The binder covers a surface of a bacterial integron gene cassette protein that has two distinct parts. One is a largely hydrophobic helix near the N-terminus. The other is a group of strands and loops, where exposed backbone and nonpolar side chains lie among acidic residues.

The target sequence is: MIRSQPWLVIGIIFFGGCGAVQPAVETRPSLATAVSDNRQYVATVTVVGEKYALLLDGDVILGLDAIPTELEFSPTNDALLVVVSGDLYRYDIPARQATRLYEGVLSAEFSPSGQDIDYVDI

The starting design, a helical minibinder of 89 residues, is: MKKLRVILFFYQRYQQLRRIVEDGGDPEALEKYKRELFRLALEYRDEEEELAALFRRKIRETANPRIARRLRDALAAFEFYMEIAREAQ

Folding the sequences together gives this model.
């Protein structure tokens, strides 16, 4: 299954993009966004003072010191995975509870069942 | 190991840049991350082969194909920036 087009992303990163681009409007929702597979939840990252916050449907659920490198809903739509500054968090949506699982994480992904998190450490 | 931290920093900057490209975002931020990736490549260009080998080792450490794919994409970007940095000498 093809979800992303890494050659397109690499091309834009390295060779520039389209011509005129509208200057960034000072908007909070465009820093990072994820939508759950069932479309019930929207996670966004916005600026709060000199730091960031992760919001779930407008409610702050986690304070952040940087923009996450990974922000992904579980395939079961009951959790959100966040990797930020090498820290791996799992946010349990029904319980409304964030847990910091590991430090020194390079990359992470929910397993296909959504019951485990696969990761690569540094 | 300090070389693994270089890979972490490169991966983090690349992922941030990738999100701007895919989700839309501030063109100034896009250019900032591009400059940061280039600066990292310039700083570590003499260690390219060792860093790439560590990158490939991290790719082999996972059985998760989505993680492996993201790391391979980041490695391709790493190698591209290293090429640009060598040509800038």
């Amino acid at each position: 299954m093809i979800r992303s087009q890494p050659w397109l992303v690499i091309g834009i990163i390295f060779f520039g993009g389209c011509g005129a681009v509208q200057p960034a409007v000072e908007t909070r929702p465009s820093l990072a966004t994820a939508v759950s597979d069932n479309r019930q939840y929207v996670a966004t990252v916005t600026v709060v003072g000199e730091k960031y916050a992760l919001l779930l449907d407008g409610d702050v659920i986690l304070g952040l010191d940087a923009i996450p490198t990974e922000l992904e809903f579980s395939p079961t739509n009951d959790a959100l995975l966040v990797v930020v500054s090498g820290d791996l968090y799992r946010y349990d949506i029904p319980a409304r509870q964030a847990t910091r699982l590991y430090e020194g994480v390079l990359s992470a992904e929910f397993s296909p069942s959504g019951q485990d998190i696969d990761y690569v450490d540094i | 190991m300090k070389k693994l931290r270089v890979i972490l920093f490169f991966y983090q900057r690349y992922q941030q840049l990738r999100r701007i490209v895919e989700d839309g975002g501030d063109p100034e931020a896009l250019e900032k991350y591009k400059r940061e990736l280039f600066r990292l490549a310039l700083e570590y260009r003499d260690e390219e082969e060792e860093l790439a080998a560590l990158f490939r080792r991290k790719i082999r450490e996972t059985a998760n194909p989505r993680i492996a794919r993201r790391l391979r994409d980041a490695l391709a970007a790493f190698e591209f920036y290293m090429e640009i940095a060598r040509e800038a000498q």

All structures and binding effects described here are computed predictions, and none is an experimental measurement. Each mutant is made from, and compared with, the best design so far, called the baseline.

Mutating Lys34 to Arg, in the binder's second helix, leaves the modelled interface essentially unchanged. Lysine lies against the target's Ile13, whereas arginine finds no lasting partner. The binder's Asp23 meanwhile gains contact with target Ala32 and Thr33, with no net benefit, and the starting design remains the baseline.

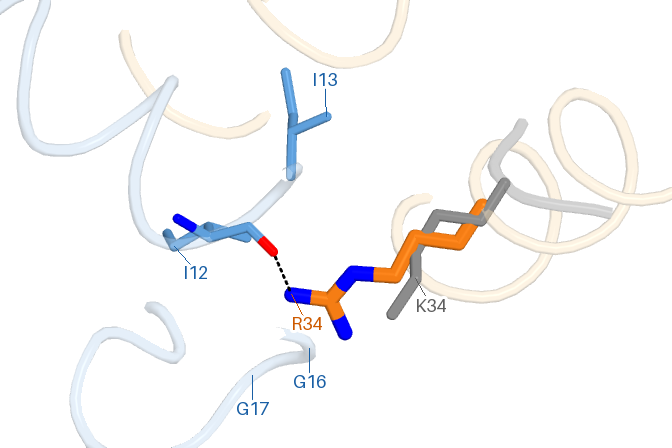
Lys34 to Arg near target Ile12 and Ile13, with the old side chain in gray, the new one in orange and target residues in blue. These views use one predicted model apiece and draw its polar contacts as dashes; the text counts only contacts that most of the models share.

Asp23 to Ser, in the first helix, is predicted to stabilize the complex greatly. Aspartate only grazes the target's Thr33, but serine nestles against Ser30 and Ala32 and hydrogen bonds to the backbone of Ala32 and Thr33. A small, neutral side chain can probably approach this strand more closely than a carboxylate, which is costly to strip of water. The binder's Arg19 also gains a salt bridge to target Glu70. This mutant becomes the baseline.

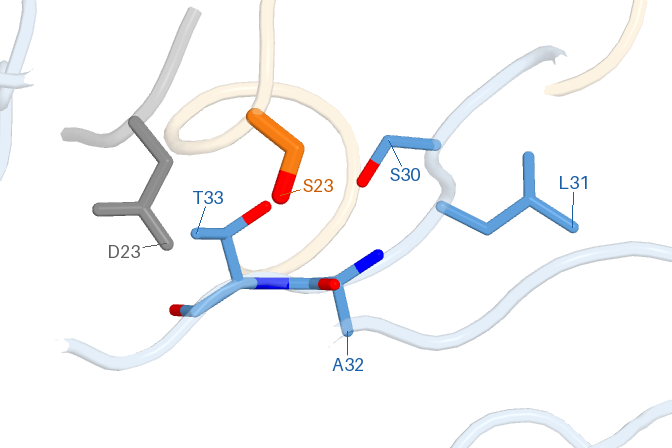
Asp23 to Ser beside target Ser30, Leu31, Ala32 and Thr33.

For Gln16 to Asp, also in the first helix, the predicted effect is strongly negative. Glutamine rests on the target's Ile67 and hydrogen bonds to its backbone, while aspartate only brushes Ile67 and Ser30, and the binder shifts position. Being shorter and lacking an amide donor, aspartate seems unable to take over that bond. Gln16 is retained.

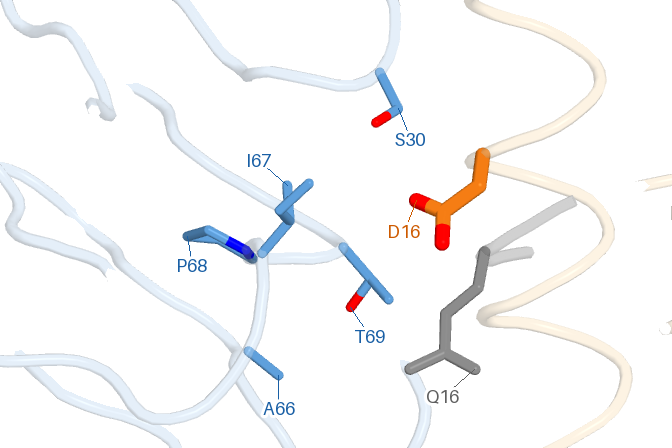
Gln16 to Asp with target Ser30, Ile67 and Thr69.

Changing Gln12 to Ser, one turn earlier, is expected to reduce affinity sharply. Glutamine packs against the target's Thr69, which serine scarcely reaches. New hydrogen bonds from the binder's Gln15 to target Thr69 and Glu70 do not compensate. Lost packing may contribute, although it seems a small change for so large a penalty, and the mutation is dropped.

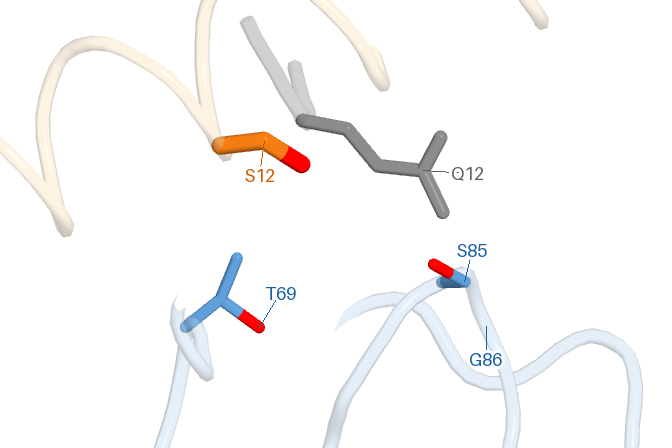
Gln12 to Ser near target Thr69, Ser85 and Gly86.

Glu22 to Arg is predicted to be tolerated, without gain. Neither side chain at this first-helix position engages the target consistently, which may be why reversing the charge matters so little. The neighbouring Ser23 loses its hydrogen bond to target Ala32 at no evident cost, and the baseline stands.

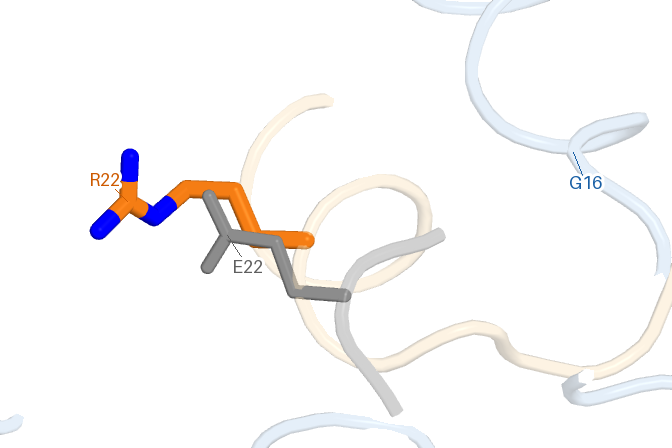
Glu22 to Arg near target Gly16.

With Lys58 to Gly, in the third helix, the modelled interface neither improves nor deteriorates. Lysine hydrogen bonds to the backbone of the target's Asp121, whereas glycine makes only glancing contact with Val120. The binder moves, bringing its Ile7 onto target Leu106 and Ile122 and separating its Tyr11 from target Ser107. These gains and losses may cancel, and the mutation is not adopted.

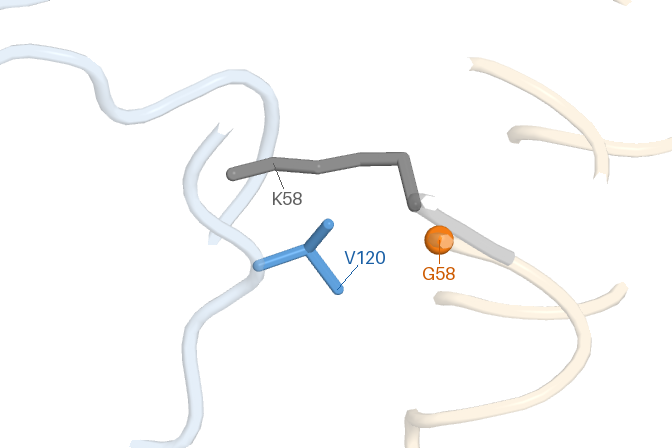
Lys58 to Gly near target Val120, with the old binder superimposed on the new pose.

Arg19 to His, in the first helix, is expected to enhance affinity substantially. Arginine touches the target's Ala32 and forms a salt bridge with Glu70. Histidine gives up the bridge but keeps Ala32, packs on Thr69 and hydrogen bonds to the Thr69 backbone. The binder's Gln15 also gains bonds to target Thr69 and Glu70. A compact polar ring apparently suits this strand better than a long, flexible cation. His19 joins Ser23 in the baseline.

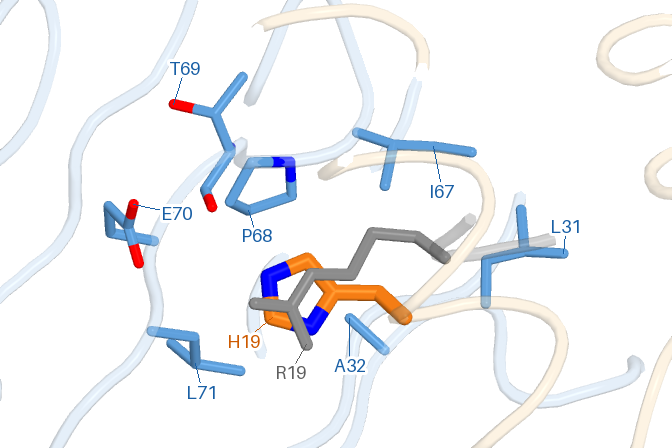
Arg19 to His among target Ala32, Thr69 and Glu70.

Gln16 to Asp, now made beside His19, is predicted to be severely damaging. The baseline glutamine lies across target Ile67 and Thr69 and bonds to the Ile67 backbone. With aspartate, no reliable binding arrangement emerges, so its contacts cannot be described. The result reinforces the inference that this site needs glutamine's reach and hydrogen-bond donor, and Gln16 stays.

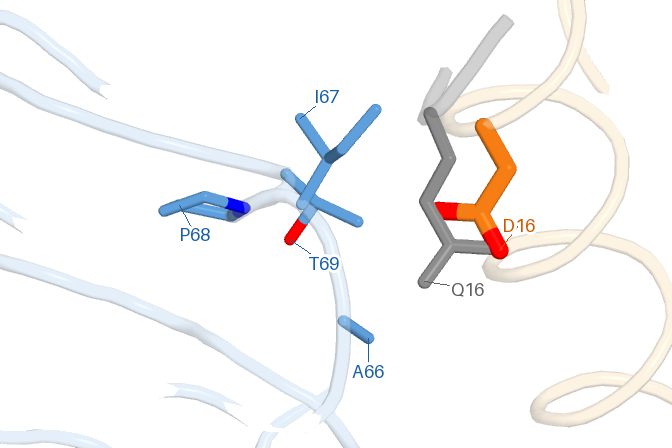
Gln16 to Asp near target Ile67, Pro68 and Thr69.

The mutation Phe80 to Val, in the fourth helix, has no appreciable predicted effect. In this baseline the phenylalanine has no stable contact with the target, and valine has none either, so removing the ring presumably costs little. The mutant is set aside.

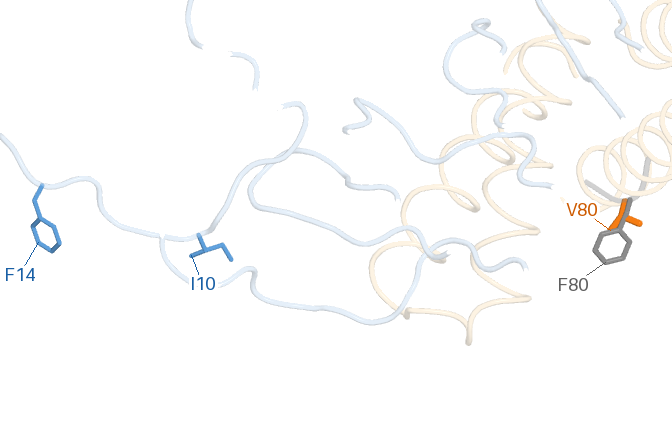
Phe80 to Val near target Ile10 and Phe14.

Lys34 to Arg, applied to the current baseline, is predicted to be neutral. Here neither lysine nor arginine holds on to the target. Exchanging one long cation for another appears to offer its hydrophobic helix nothing new, and the baseline is unchanged.

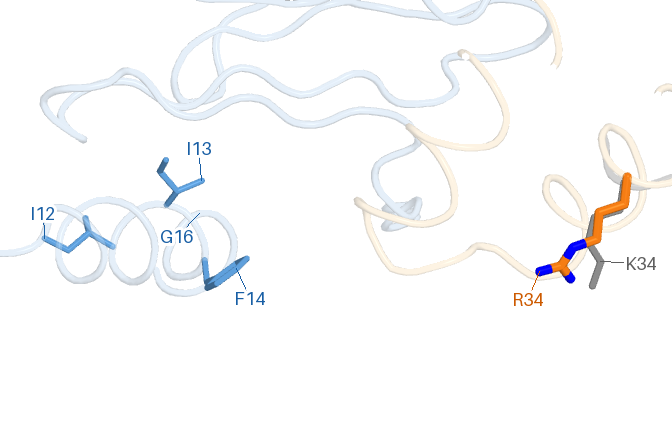
Lys34 to Arg near target Ile12, Ile13 and Phe14.

Lys34 to Ser, at the same position, is predicted to be advantageous. Where lysine has no steady partner, serine packs against the target's Trp7. The binder's Arg35 also reaches Trp7, and its Tyr14 and Val21 meet target Phe15. Removing a long, charged side chain plausibly lets the hydrophobic helix settle against the binder, which arginine would not allow. Ser34 is carried forward with His19 and Ser23.

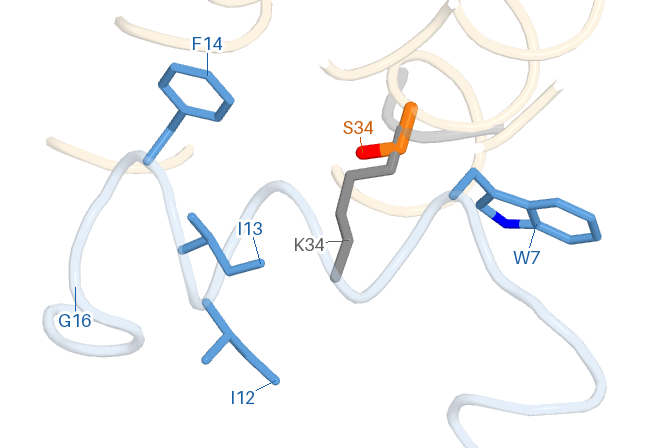
Lys34 to Ser with target Trp7, Ile13 and Phe14.

When Glu31, in the second helix, is changed to Gln, the modelled interface deteriorates. Glutamate lies against the target's Leu8, while glutamine only skims Trp7, and the binder's Ala76 loses target Phe14. The hydrophobic helix may be less well seated, but the contacts do not show why the charge should matter. Glu31 is kept.

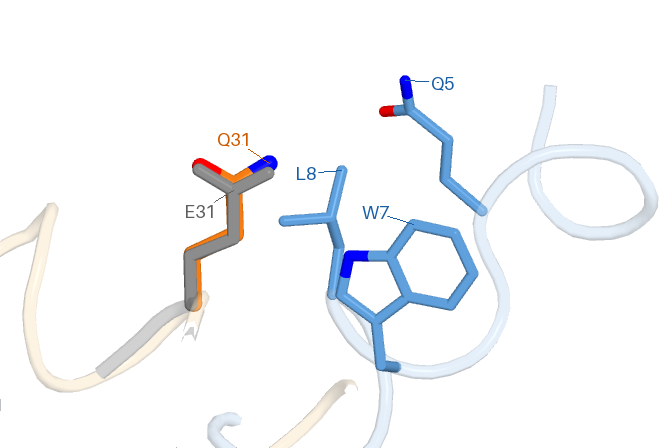
Glu31 to Gln near target Gln5, Trp7 and Leu8.

Tyr33 to Trp, further along that helix, is predicted to destabilize the complex markedly. Both rings pack on the target's Ile67, but in the mutant the binder's Gln12 and Asp26 lose target Leu106 and Leu31, respectively. The larger indole may fit poorly here, though the contacts alone do not account for the size of the effect. The baseline keeps tyrosine.

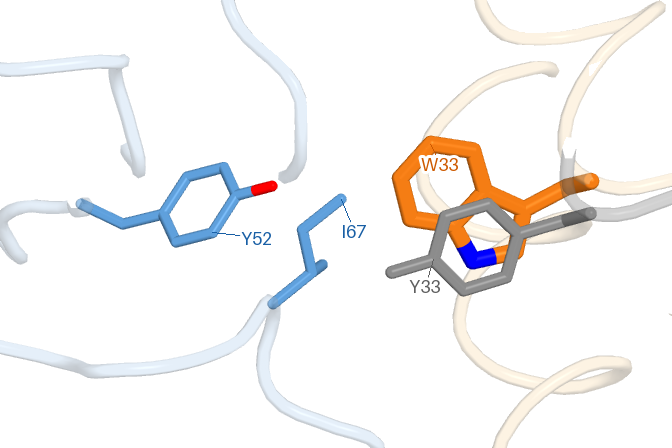
Tyr33 to Trp beside target Tyr52 and Ile67.

Replacing Leu8 with His, in the first helix, is predicted to make little difference. Histidine covers the target's Leu106 and Ile122 as leucine does, suggesting that a ring of similar bulk will serve, and it is not adopted. This mutant loses the same Gln12 and Asp26 contacts as the Trp33 mutant, along with a bond from binder Asn64 to target Glu109, so those losses need not be harmful in themselves.

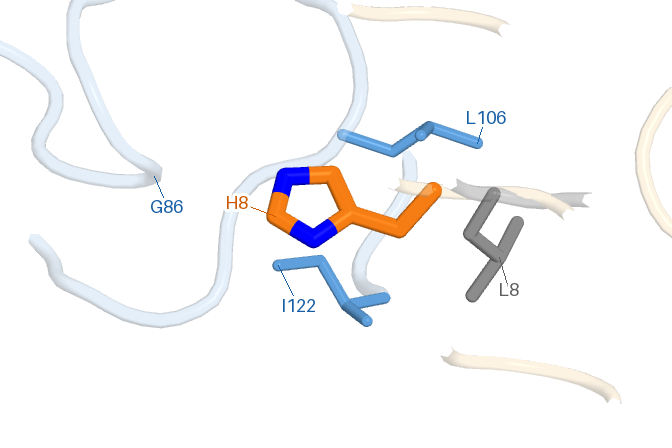
Leu8 to His against target Leu106 and Ile122.

Asp26 to Ser, in the loop after the first helix, is expected to reduce affinity. Aspartate forms a salt bridge with the target's Arg28 and touches Pro29 and Leu31, whereas serine keeps none of these contacts. The same exchange is favorable at position 23, but here the carboxylate has a positive partner, which probably makes it worth having. Asp26 remains.

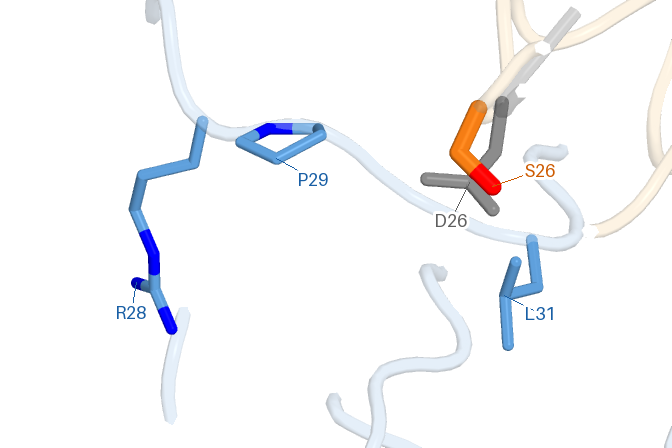
Asp26 to Ser near target Arg28, Pro29 and Leu31.

For Tyr81 to Phe, in the fourth helix, the predicted effect is negligible. Tyrosine leans on the target's Trp7 and Ile10, while phenylalanine has no persistent contact, and nearby binder residues also lose some packing on the target helix. These peripheral contacts seem to contribute little, and the baseline holds.

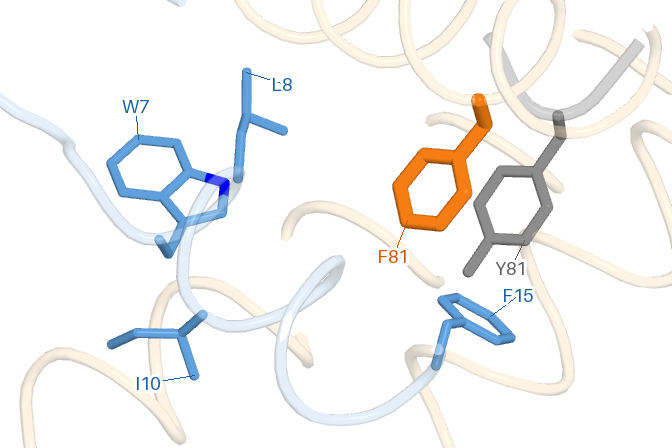
Tyr81 to Phe near target Trp7, Ile10 and Phe15.

The mutation Phe80 to Tyr is predicted to be tolerated, with no advantage. In the present baseline, phenylalanine lies on target Val9, Ile10, Ile13 and Phe14. Tyrosine keeps only Ile10, while the binder's Tyr81 gains a hydrogen bond to the backbone of target Trp7. As with the earlier valine, the position appears permissive, and Phe80 is left in place.

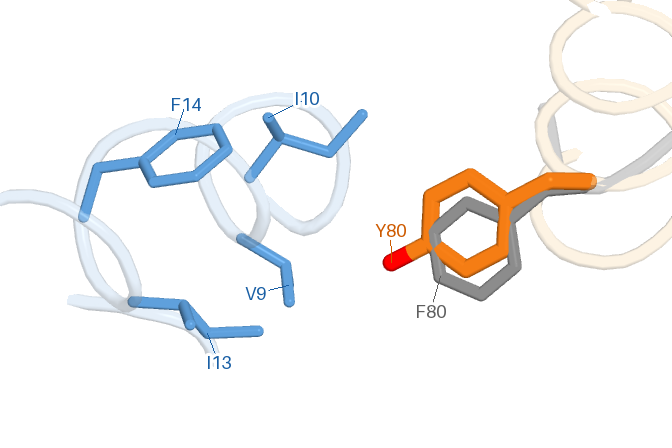
Phe80 to Tyr with target Val9, Ile10, Ile13 and Phe14.

Gln12 to Lys is predicted to destabilize the complex considerably. Glutamine spans the target's Thr69 and Leu106, and lysine retains only Thr69. Because serine is also heavily penalized, length alone is an unlikely explanation. The site may need a side chain that is both extended and neutral, although the contacts leave this uncertain. The mutation is discarded.

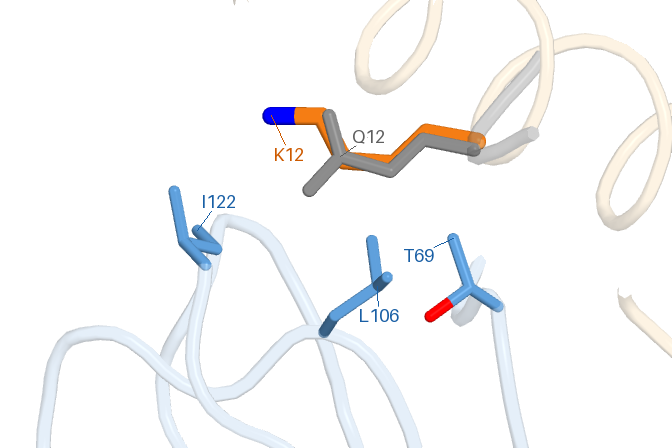
Gln12 to Lys near target Thr69, Leu106 and Ile122.

The best design overall combines Asp23 to Ser, Arg19 to His and Lys34 to Ser. Its interface is modelled with confidence, and it is predicted to bind far better than the starting design.

Its sequence is: MKKLRVILFFYQRYQQLRHIVESGGDPEALEKYSRELFRLALEYRDEEEELAALFRRKIRETANPRIARRLRDALAAFEFYMEIAREAQ

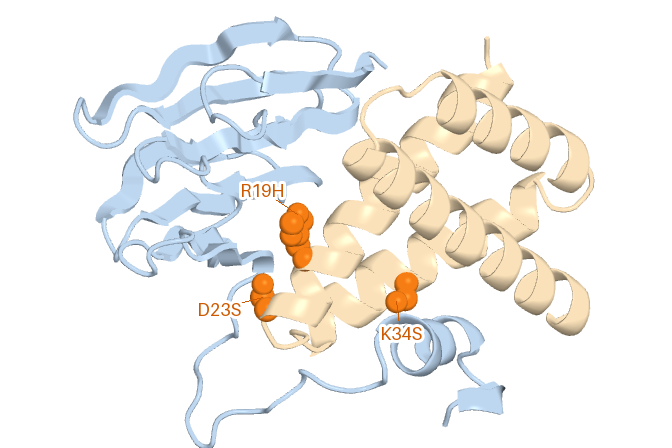
The final complex, with the target in pale blue, the binder in pale orange and the side chains that differ from the start as orange spheres.

Against this target, the predictions favor a first helix whose neutral, polar side chains meet exposed backbone. Binder position 23 suits a small hydroxyl against target Ala32 and Thr33, position 19 a histidine against Thr69, and positions 12 and 16 glutamines that reach Thr69, Leu106 and Ile67. An acidic residue is preferred at binder position 26, opposite target Arg28. Beside the target's hydrophobic helix, the models favor a small residue at binder position 34 and glutamate at 31, with tyrosine at 33 resting on the separate Ile67 loop.

The binder's Tyr11, Arg66 and Arg70 also engage the target region around Glu70, Ser107 and Glu109, but their importance is untested. Binder positions 8, 22, 58, 80 and 81 accept the substitutions tried. The predictions argue against aspartate at 16 or 23, serine or lysine at 12, tryptophan at 33, loss of the negative charge at 26 or 31, and long cations at 19 or 34.